Binder design against hydroxymethylglutaryl-CoA reductase

The target is hydroxymethylglutaryl-CoA reductase from Gemmatimonadota, and the sequence shown may be only one domain of it.

Target sequence: MRILTAALCDRVTTAPDGKLDLRGVFHDLYAHGFPARQDAMTLVLVLEWDRDDHGRHNFRVDVRDPEGRPTLTLEGQSEVTPAPADRPPARTQLVMPIEDVVFPMPGRYALDVTVKGRTLAGPSLHLVEIEDGNGDSR

Starting binder: MFIPDFISIFYLRVTLPEGKGEARLEIYFDKDGKVVDEDYEDNNPEYEMDFEPVYDEDGKPLLYIVRIRRKRRR

The two are predicted to dock like this:
């Protein structure tokens, strides 16, 4: 299993053919103080299964704060059918709009995907505190 | 009731800092990828979640939308 696509963005729309339109992909957010509030954001995660993967597979997604504590955990199970060599591998697509998100501290927030004891790193988001009262242009 | 051929594809657990609560959503699918049951439990009154599969023209799941939103007063 591999992470085929992982992104944080302002929003996602789906086309009738199943393609995803990702708008406003970002990796950093800037705030004057904490806790910091974001009106909305969307997480996109596309997992691609190995061709020899078949049957039922459990997966777990963990989002961790800068102190390594879980803030969101997703657990699921996918039924995976073997793909012929001339066909693409099976995929699991997750689109997660999150409204009114609160980030309690600056630092790196990280997403990990775990399958059968193997953990893959997904995207990171850095919350950067900015100060405008002392360092403004010296 | 027993559903012999379902696939559980999804837990969502949201944990808030400082023990402020969690919510759990569990969705059960049949062998064709259709939702046959869901169970929602929370001890976090500030957030709600919903789940929306998106299907192709043959009725197979293309992707899963999981919405998380903070409940607002007014």
């Amino acid at each position: 299993m591999r992470i085929l696509t992982a992104a944080l963005c302002d929003r996602v729309t789906t086309a009738p053919d199943g393609k995803l339109d990702l708008r406003g992909v970002f990796h950093d957010l800037y705030a004057h103080g904490f806790p910091a509030r974001q009106d909305a954001m969307t997480l996109v995660l596309v997992l691609e299964w190995d061709r020899d993967d078949h049957g039922r597979h459990n997966f777990r997604v963990d989002v961790r704060d800068p102190e390594g504590r879980p803030t969101l955990t997703l657990e699921g199970q996918s039924e995976v059918t073997p793909a012929p060599a001339d066909r693409p591998p099976a995929r699991t697509q997750l689109v997660m709009p999150i409204e009114d998100v609160v980030f309690p501290m600056p630092g790196r927030y990280a997403l990990d995907v775990t399958v059968k004891g193997r953990t893959l790193a997904g995207p990171s988001l850095h919350l950067v505190e900015i100060e405008d009262g002392n360092g403004d242009s010296r | 009731m027993f559903i012999p051929d379902f696939i559980s594809i999804f837990y969502l657990r949201v944990t808030l800092p400082e023990g402020k609560g969690e919510a759990r959503l569990e969705i059960y699918f049949d062998k064709d990828g259709k939702v046959v049951d869901e169970d929602y439990e929370d001890n976090n009154p500030e957030y709600e979640m919903d789940f929306e599969p998106v299907y192709d023209e043959d009725g197979k799941p293309l992707l899963y939308i999981v919405r998380i939103r903070r409940k607002r007063r007014r």

Every structure and every effect on binding described here is computed by a model; none has been checked in an experiment.

Would V14S/R67M likely compromise the hold of the binder on the target? Yes, likely compromising it, so the starting design remains the incumbent, the best design so far. V14 lies in the binder's first strand and only grazes the target's L72; S14 grazes T71 instead. R67 is in the last strand, against the target's P97, and M67 stays against P97. Elsewhere, the binder's Y64 loses its contact with the target's L94, while R13 gains a salt bridge with E75. Both mutations remove something, greasy surface at 14 and a positive charge at 67, and either loss may matter. The trial can't separate them.

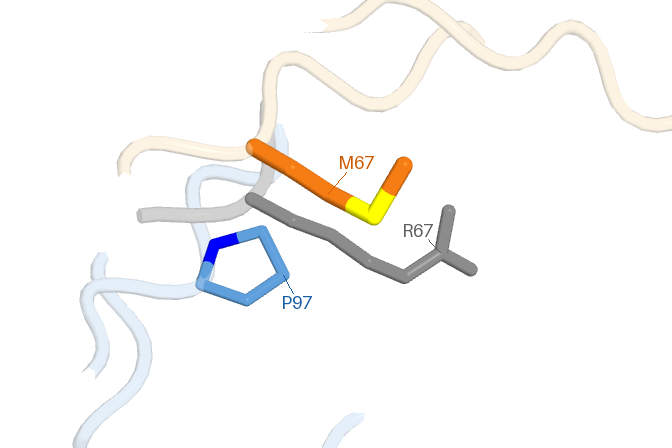
Close-up of R67M, with the old side chain in gray, the new one in orange and the target's P97 in blue. Throughout, dashed lines are the polar contacts of just the one model drawn; the text counts only contacts that most of the models share.

If you can, please tell me: with the V66A variant, does the binder become less sticky toward the target? Yes, less sticky by prediction, and the incumbent is unchanged. V66 sits mid-way along the last strand, where its backbone pairs with the target's V95 and its side chain lies on M96. A66 keeps both contacts, and R13 even gains a salt bridge with the target's E75. What changes is size: alanine is smaller than valine, so it probably covers less of the greasy M96.

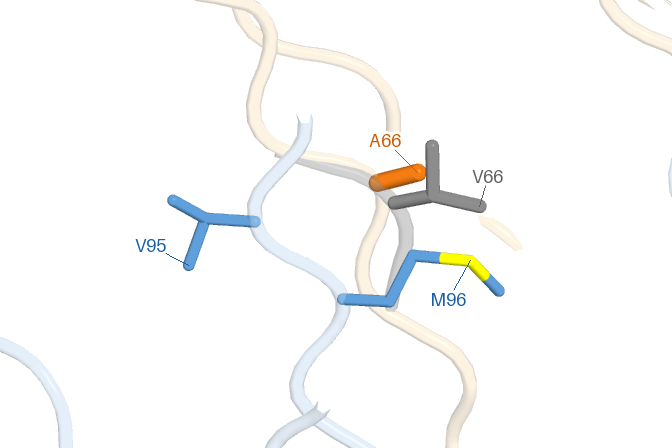
Close-up of V66A beside the target's V95 and M96.

I'm planning to introduce F10A/Y47T. What happens to binding? Binding is predicted to decrease, and neither mutation is kept. F10, in the first strand, just grazes the target's Q77, whereas A10 pairs with Q77 through its backbone and rests against it. The binder's I7 also picks up W49, A90 and a backbone pairing with R91. Y47, in the fourth strand, has no lasting contact with the target, and neither does T47. On contacts alone this should look like a gain, so they don't explain the result. Losing two aromatic rings at once may be part of it, but that is a guess.

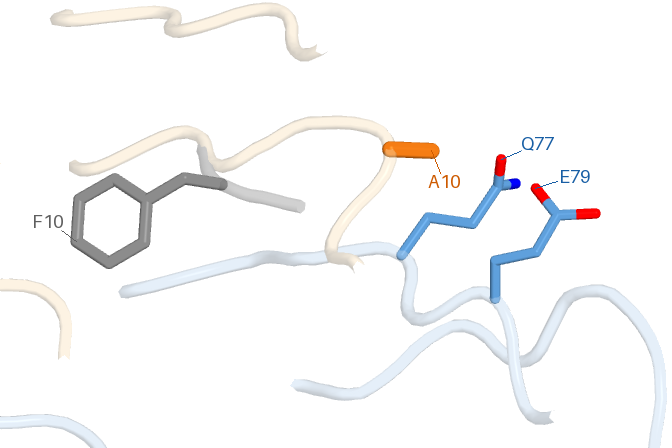
Close-up of F10A, with the old binder laid onto the new pose, near the target's Q77 and E79.

We would like to know, if possible, whether the R67G variant should be considered a downgrade from the running best. Yes, a predicted downgrade, and R67 stays in the incumbent. The arginine lies along the target's P97 from the last strand. Glycine has no side chain to put there, so G67 only skims P97. R13 gains a salt bridge with the target's E75, yet the ranking still falls. The likely reason is the loss of a long, positively charged side chain at the edge of the interface.

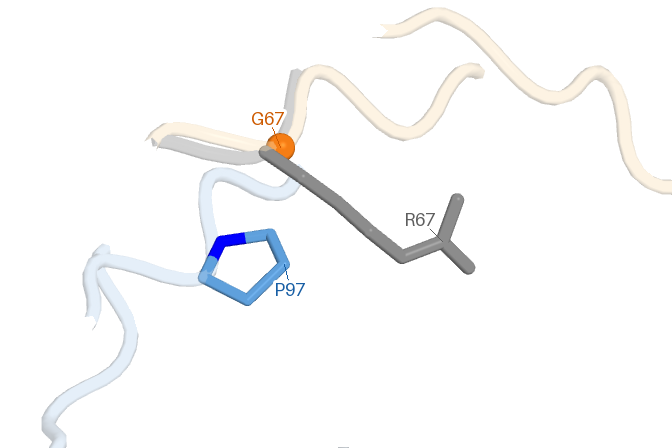
Close-up of R67G beside the target's P97.

What's L12F/Y47W likely to do to binding? Likely diminish it, so the incumbent stands. L12, in the first strand, rests on the target's L74. F12 still does, and also reaches L94, the residue that Y64 of the binder gives up in this model. W47 comes within grazing distance of the target's I98, E99 and D100, where Y47 makes no lasting contact. One reading is that the bulkier ring at 12 crowds Y64 away from L94. With two mutations together, though, the blame can't be assigned.

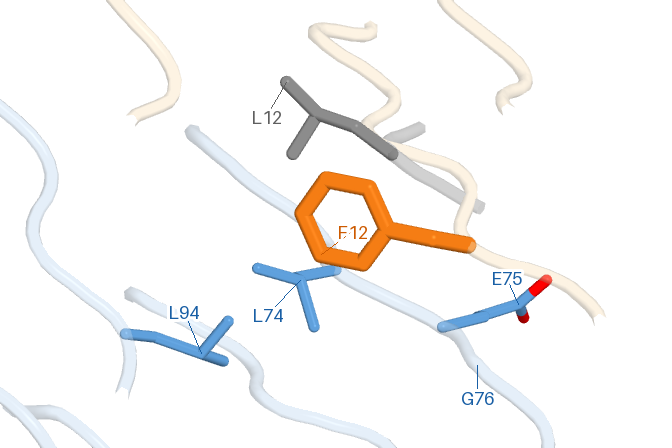
Close-up of L12F, with the old binder laid onto the new pose, near the target's L74, E75, G76 and L94.

Would L12W likely compromise the hold of the binder on the target? Yes, the predicted hold weakens, and L12 is retained. This time the position is tested alone. Leucine rests on the target's L74; tryptophan leaves it and settles on L72 instead. Y64 again loses its contact with the target's L94. Tryptophan is greasy enough for this surface, so the likelier problem is its size: a side chain much larger than leucine seems to fit badly here.

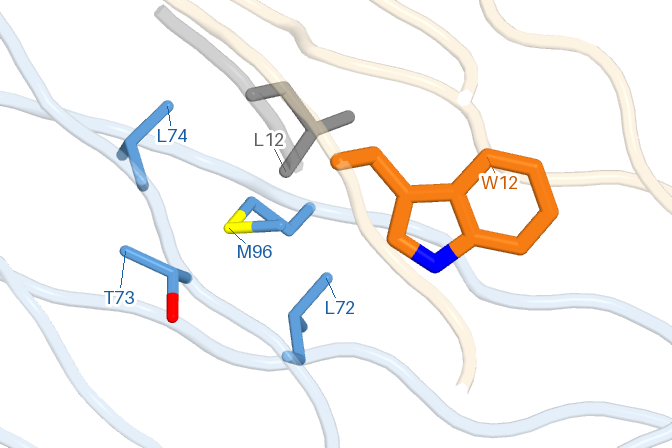
Close-up of L12W near the target's L72, T73, L74 and M96.

If you can, please tell me: with the Y47K variant, does the binder become less sticky toward the target? No, it becomes stickier by prediction, and K47 is carried forward in a new incumbent. Y47, in the fourth strand, has no lasting contact with the target. K47 reaches D100: its side chain hydrogen-bonds to the backbone of D100 and lies against that residue. The whole pose shifts a little too, with R13 forming a salt bridge with the target's E75 and the backbone of R70 hydrogen-bonding to E99. A positive lysine probably suits this spot because D100 is negatively charged.

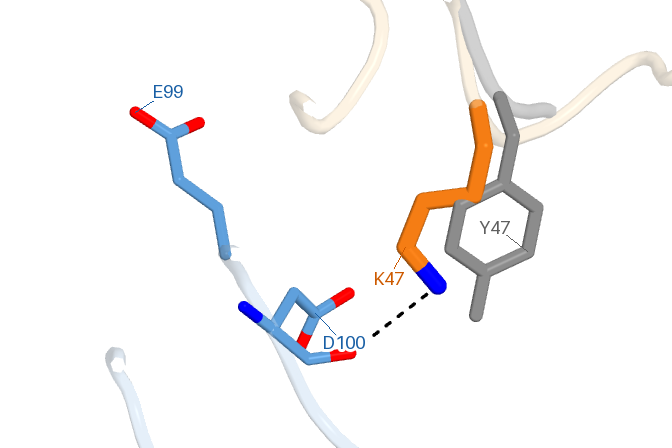
Close-up of Y47K near the target's E99 and D100.

I'm planning to introduce E46F/F51Y. What happens to binding? Binding is predicted to drop sharply, and the incumbent, now with K47, is untouched. E46 is in a loop and F51 in the fourth strand. Neither has a lasting contact with the target, before or after the change, so the contacts offer no explanation. The harm may lie inside the binder's own fold, since one mutation swaps a charge for a greasy ring and the other adds a polar group to a ring. Which of them matters is unknown.

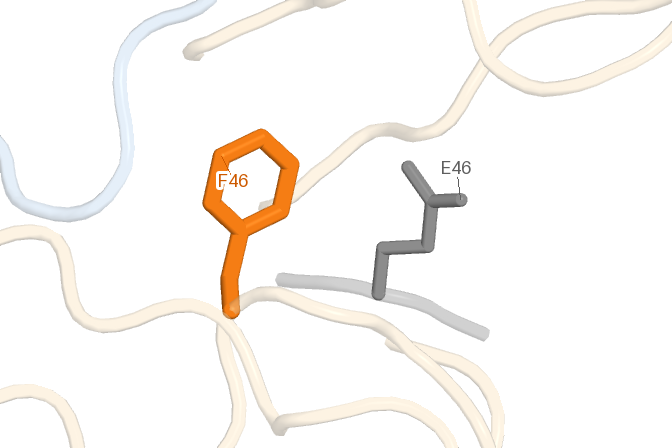
Close-up of E46F, with the old binder laid onto the new pose and no target residue near enough to draw.

We would like to know, if possible, whether the R13K/V66A variant should be considered a downgrade from the running best. Yes, a large one by prediction, so R13 and V66 both stay. R13, in the first strand, pairs with the target's E75 through its backbone and forms a salt bridge with it. K13 has neither, and merely grazes T73, L74 and E75. A66 keeps its backbone pairing with V95 but loses its contact with M96. Lysine carries the same charge as arginine, so charge alone doesn't appear to be enough at 13. V66A alone also ranks worse, though on an earlier incumbent, so the two effects can't be cleanly divided.

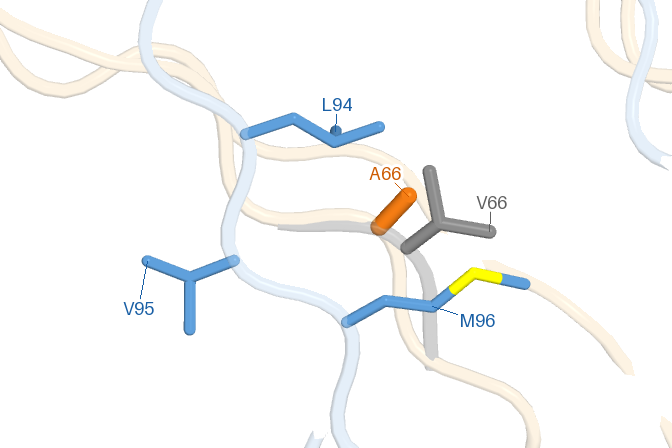
Close-up of V66A near the target's L94, V95 and M96.

What's F2Y/L16K likely to do to binding? Likely diminish it, and the incumbent keeps F2 and L16. F2, in the loop at the start of the chain, has no lasting contact; Y2 finds the target's P84. At the end of the first strand, L16 rests on the target's L72, while K16 only skims T71. Y64 also loses its contact with L94. A charged lysine is probably a poor replacement for leucine beside greasy L72, though the trial doesn't isolate that change.

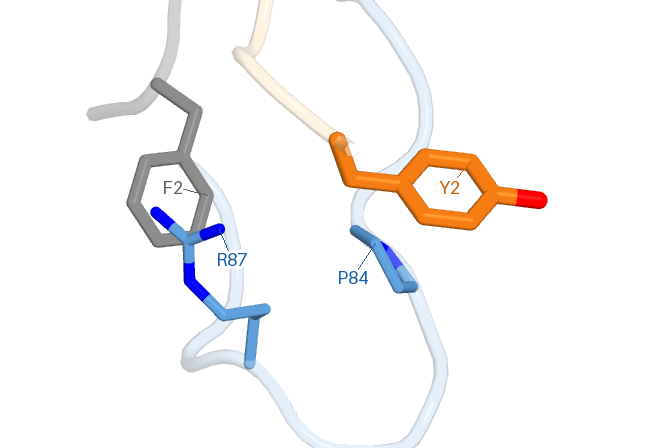
Close-up of F2Y, with the old binder laid onto the new pose, near the target's P84 and R87.

Would F10W/I68Q likely compromise the hold of the binder on the target? Yes, likely compromising it, and neither mutation is adopted. F10 lies against the target's Q77 and S78. W10 turns to R56 and E79, with a side-chain hydrogen bond to E79 and a backbone pairing with Q77. In the last strand, Q68 keeps what I68 has: backbone pairing with P97 and E99, and contact with I98. The contacts look as rich as before, so they don't account for the drop. A possible cost is placing polar glutamine against greasy I98.

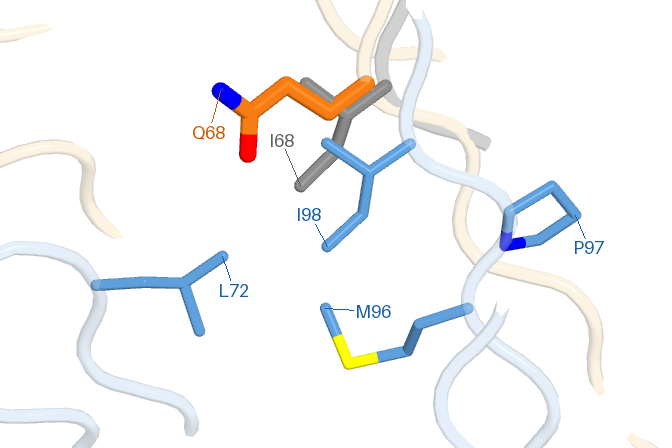
Close-up of I68Q near the target's L72, M96, P97 and I98.

If you can, please tell me: with the V66P variant, does the binder become less sticky toward the target? Yes, far less sticky by prediction, and V66 remains. P66 still touches the target's M96, but the backbone pairing with V95 is gone. The damage spreads along the strand: L62 loses its backbone hydrogen bond to Q93, and Y64 loses both its pairing with Q93 and its contact with L94. Proline is a poor fit for paired strands, which is probably why this single change costs so much.

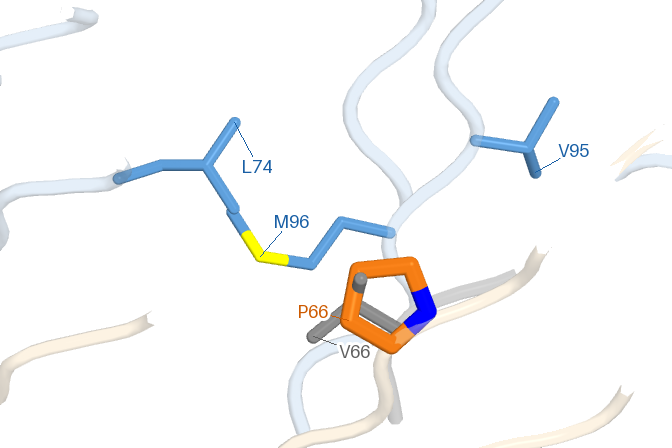
Close-up of V66P near the target's L74, V95 and M96.

I'm planning to introduce K20L. What happens to binding? Binding is predicted to stay put, and the incumbent keeps K20. The residue is in a loop, away from the target, and neither lysine nor leucine makes a lasting contact. With nothing gained or lost at the interface, swapping a charge for a greasy side chain here probably has little to act on.

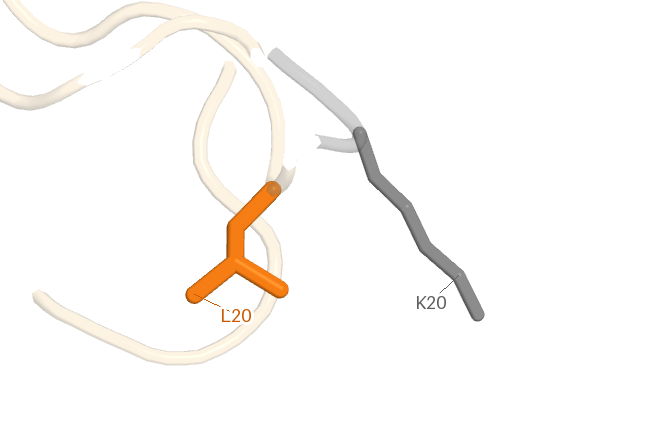
Close-up of K20L, with no target residue near enough to draw.

We would like to know, if possible, whether the D5G/L63A variant should be considered a downgrade from the running best. No, a predicted upgrade, and both mutations join K47 in a new incumbent. D5, in the loop before the first strand, has no lasting contact; G5 pairs with the target's P88 through its backbone. L63, in the last strand, rests on T14 and Q93, while A63 scarcely meets them. Nearby, F6 pairs with the target's T81, Y11 reaches G76, and L12 moves from L74 to F59. Small, flexible glycine may let the loop settle closer to the target, but the trial doesn't show which mutation helps.

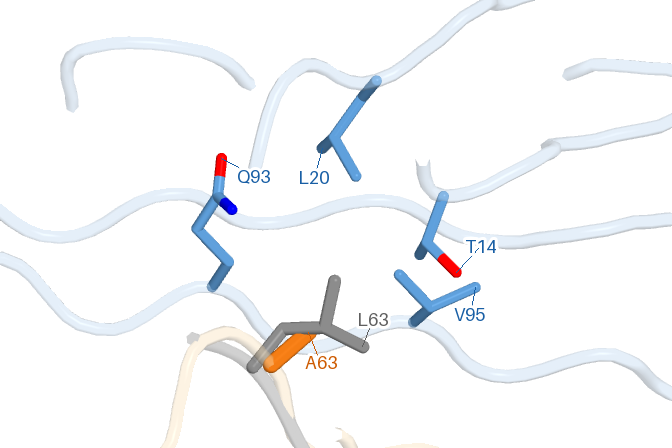
Close-up of L63A near the target's T14, L20, Q93 and V95.

What's Y11I likely to do to binding? Likely diminish it, so Y11 stays in the incumbent. In the first strand, Y11 lies on the target's G76 and Q77 and pairs with Q77 through its backbone. I11 keeps the pairing but loses the side-chain contacts. Its neighbors shift as well: I7 and F10 let go of S78, and L12 goes back from F59 to L74. Isoleucine is smaller than tyrosine and has no ring, so it probably covers less of this stretch.

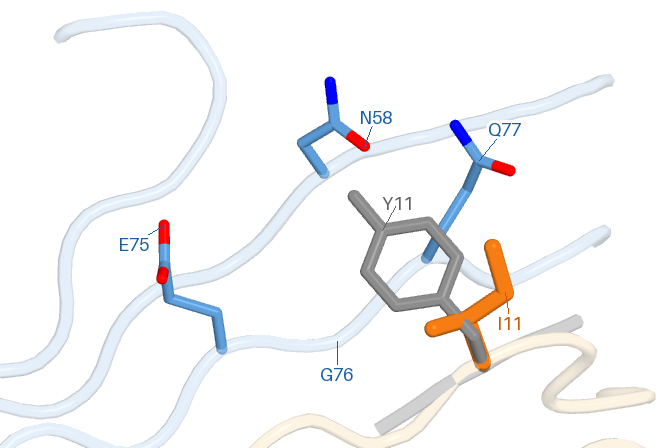
Close-up of Y11I near the target's N58, E75, G76 and Q77.

Would I9E likely compromise the hold of the binder on the target? Yes, the predicted loss is large, and I9 is kept. This first-strand residue makes only light contact with the target's Q77, S78 and T92, and E9 keeps just a trace of Q77. The larger losses are next door: F6 no longer pairs with T81, and I7 leaves W49 and S78. A negative charge where a greasy side chain sat probably disturbs the strand around it.

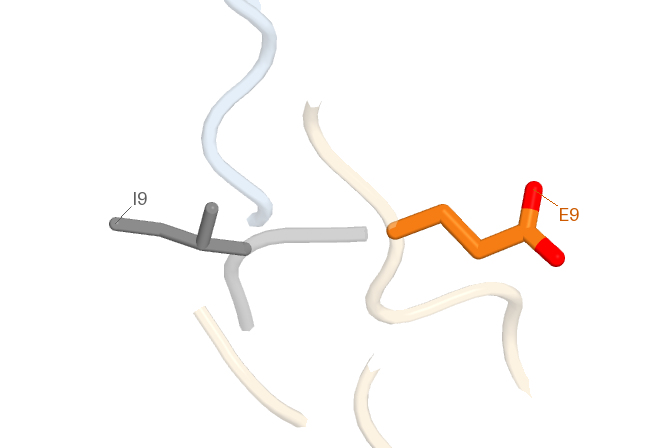
Close-up of I9E, with the old binder laid onto the new pose and no target residue near enough to draw.

If you can, please tell me: with the R67A variant, does the binder become less sticky toward the target? Yes, less sticky by prediction, and the incumbent holds. A67 still touches the target's P97, as R67 does, so the contact itself doesn't explain the drop. Methionine, glycine and alanine have now all ranked worse here, methionine only alongside V14S. What all three lack is arginine's positive charge, which is the likeliest common reason.

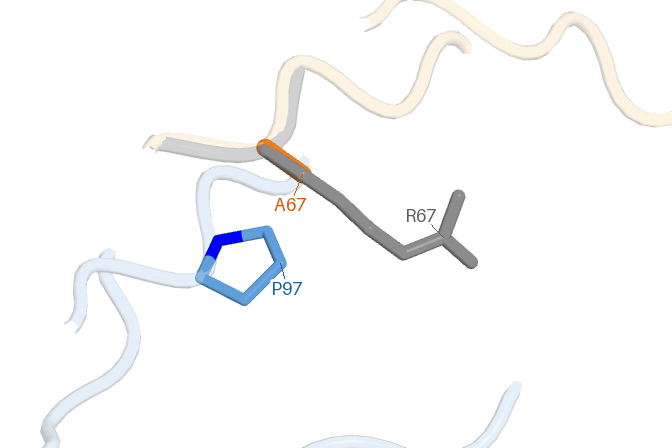
Close-up of R67A beside the target's P97.

The best design overall is therefore the incumbent carrying D5G/Y47K/L63A, predicted to bind far better than the starting design.

Final binder: MFIPGFISIFYLRVTLPEGKGEARLEIYFDKDGKVVDEDYEDNNPEKEMDFEPVYDEDGKPLAYIVRIRRKRRR

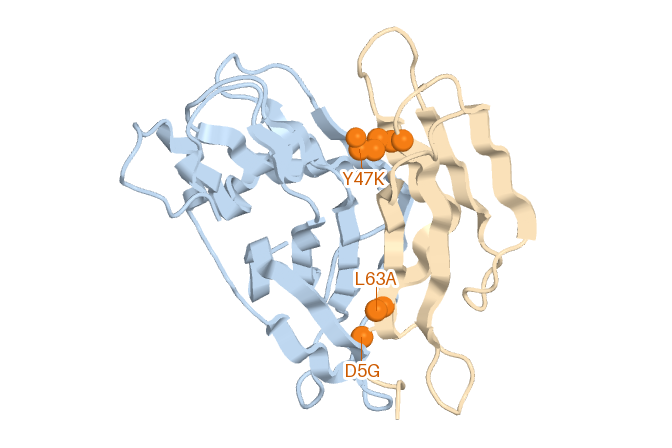
The whole final complex, with the target in pale blue, the binder in pale orange and the side chains that differ from the start as orange spheres.

What does this target want from a binder? The predictions favor two strands that pair with its exposed strand edges. The binder's first strand runs along the target's T73 to T81, and its last strand along Q93 to E99. That backbone pairing needs protecting, and proline at 66 is the clearest thing to avoid.

Greasy side chains suit the middle of the interface: I7 by W49, V80 and A90, V66 by M96, and I68 by L72 and I98. Size matters too. Alanine looks too small at 66, and tryptophan too large at 12, where phenylalanine also fares worse, though together with Y47W. Tyrosine is favored over isoleucine at 11. Phenylalanine is the best choice seen at 10, but both alternatives there came with a second mutation. A negative charge at 9 is best avoided.

Positive side chains suit the edges: K47 by D100, R13 by E75, and R67 by P97. Lysine seems a weak stand-in at 13, although that test also included V66A. G5 and A63 are favored as a pair, with their separate shares unknown. Positions 46 and 51 call for caution despite lying away from the target, while 20 appears tolerant of the one change tried.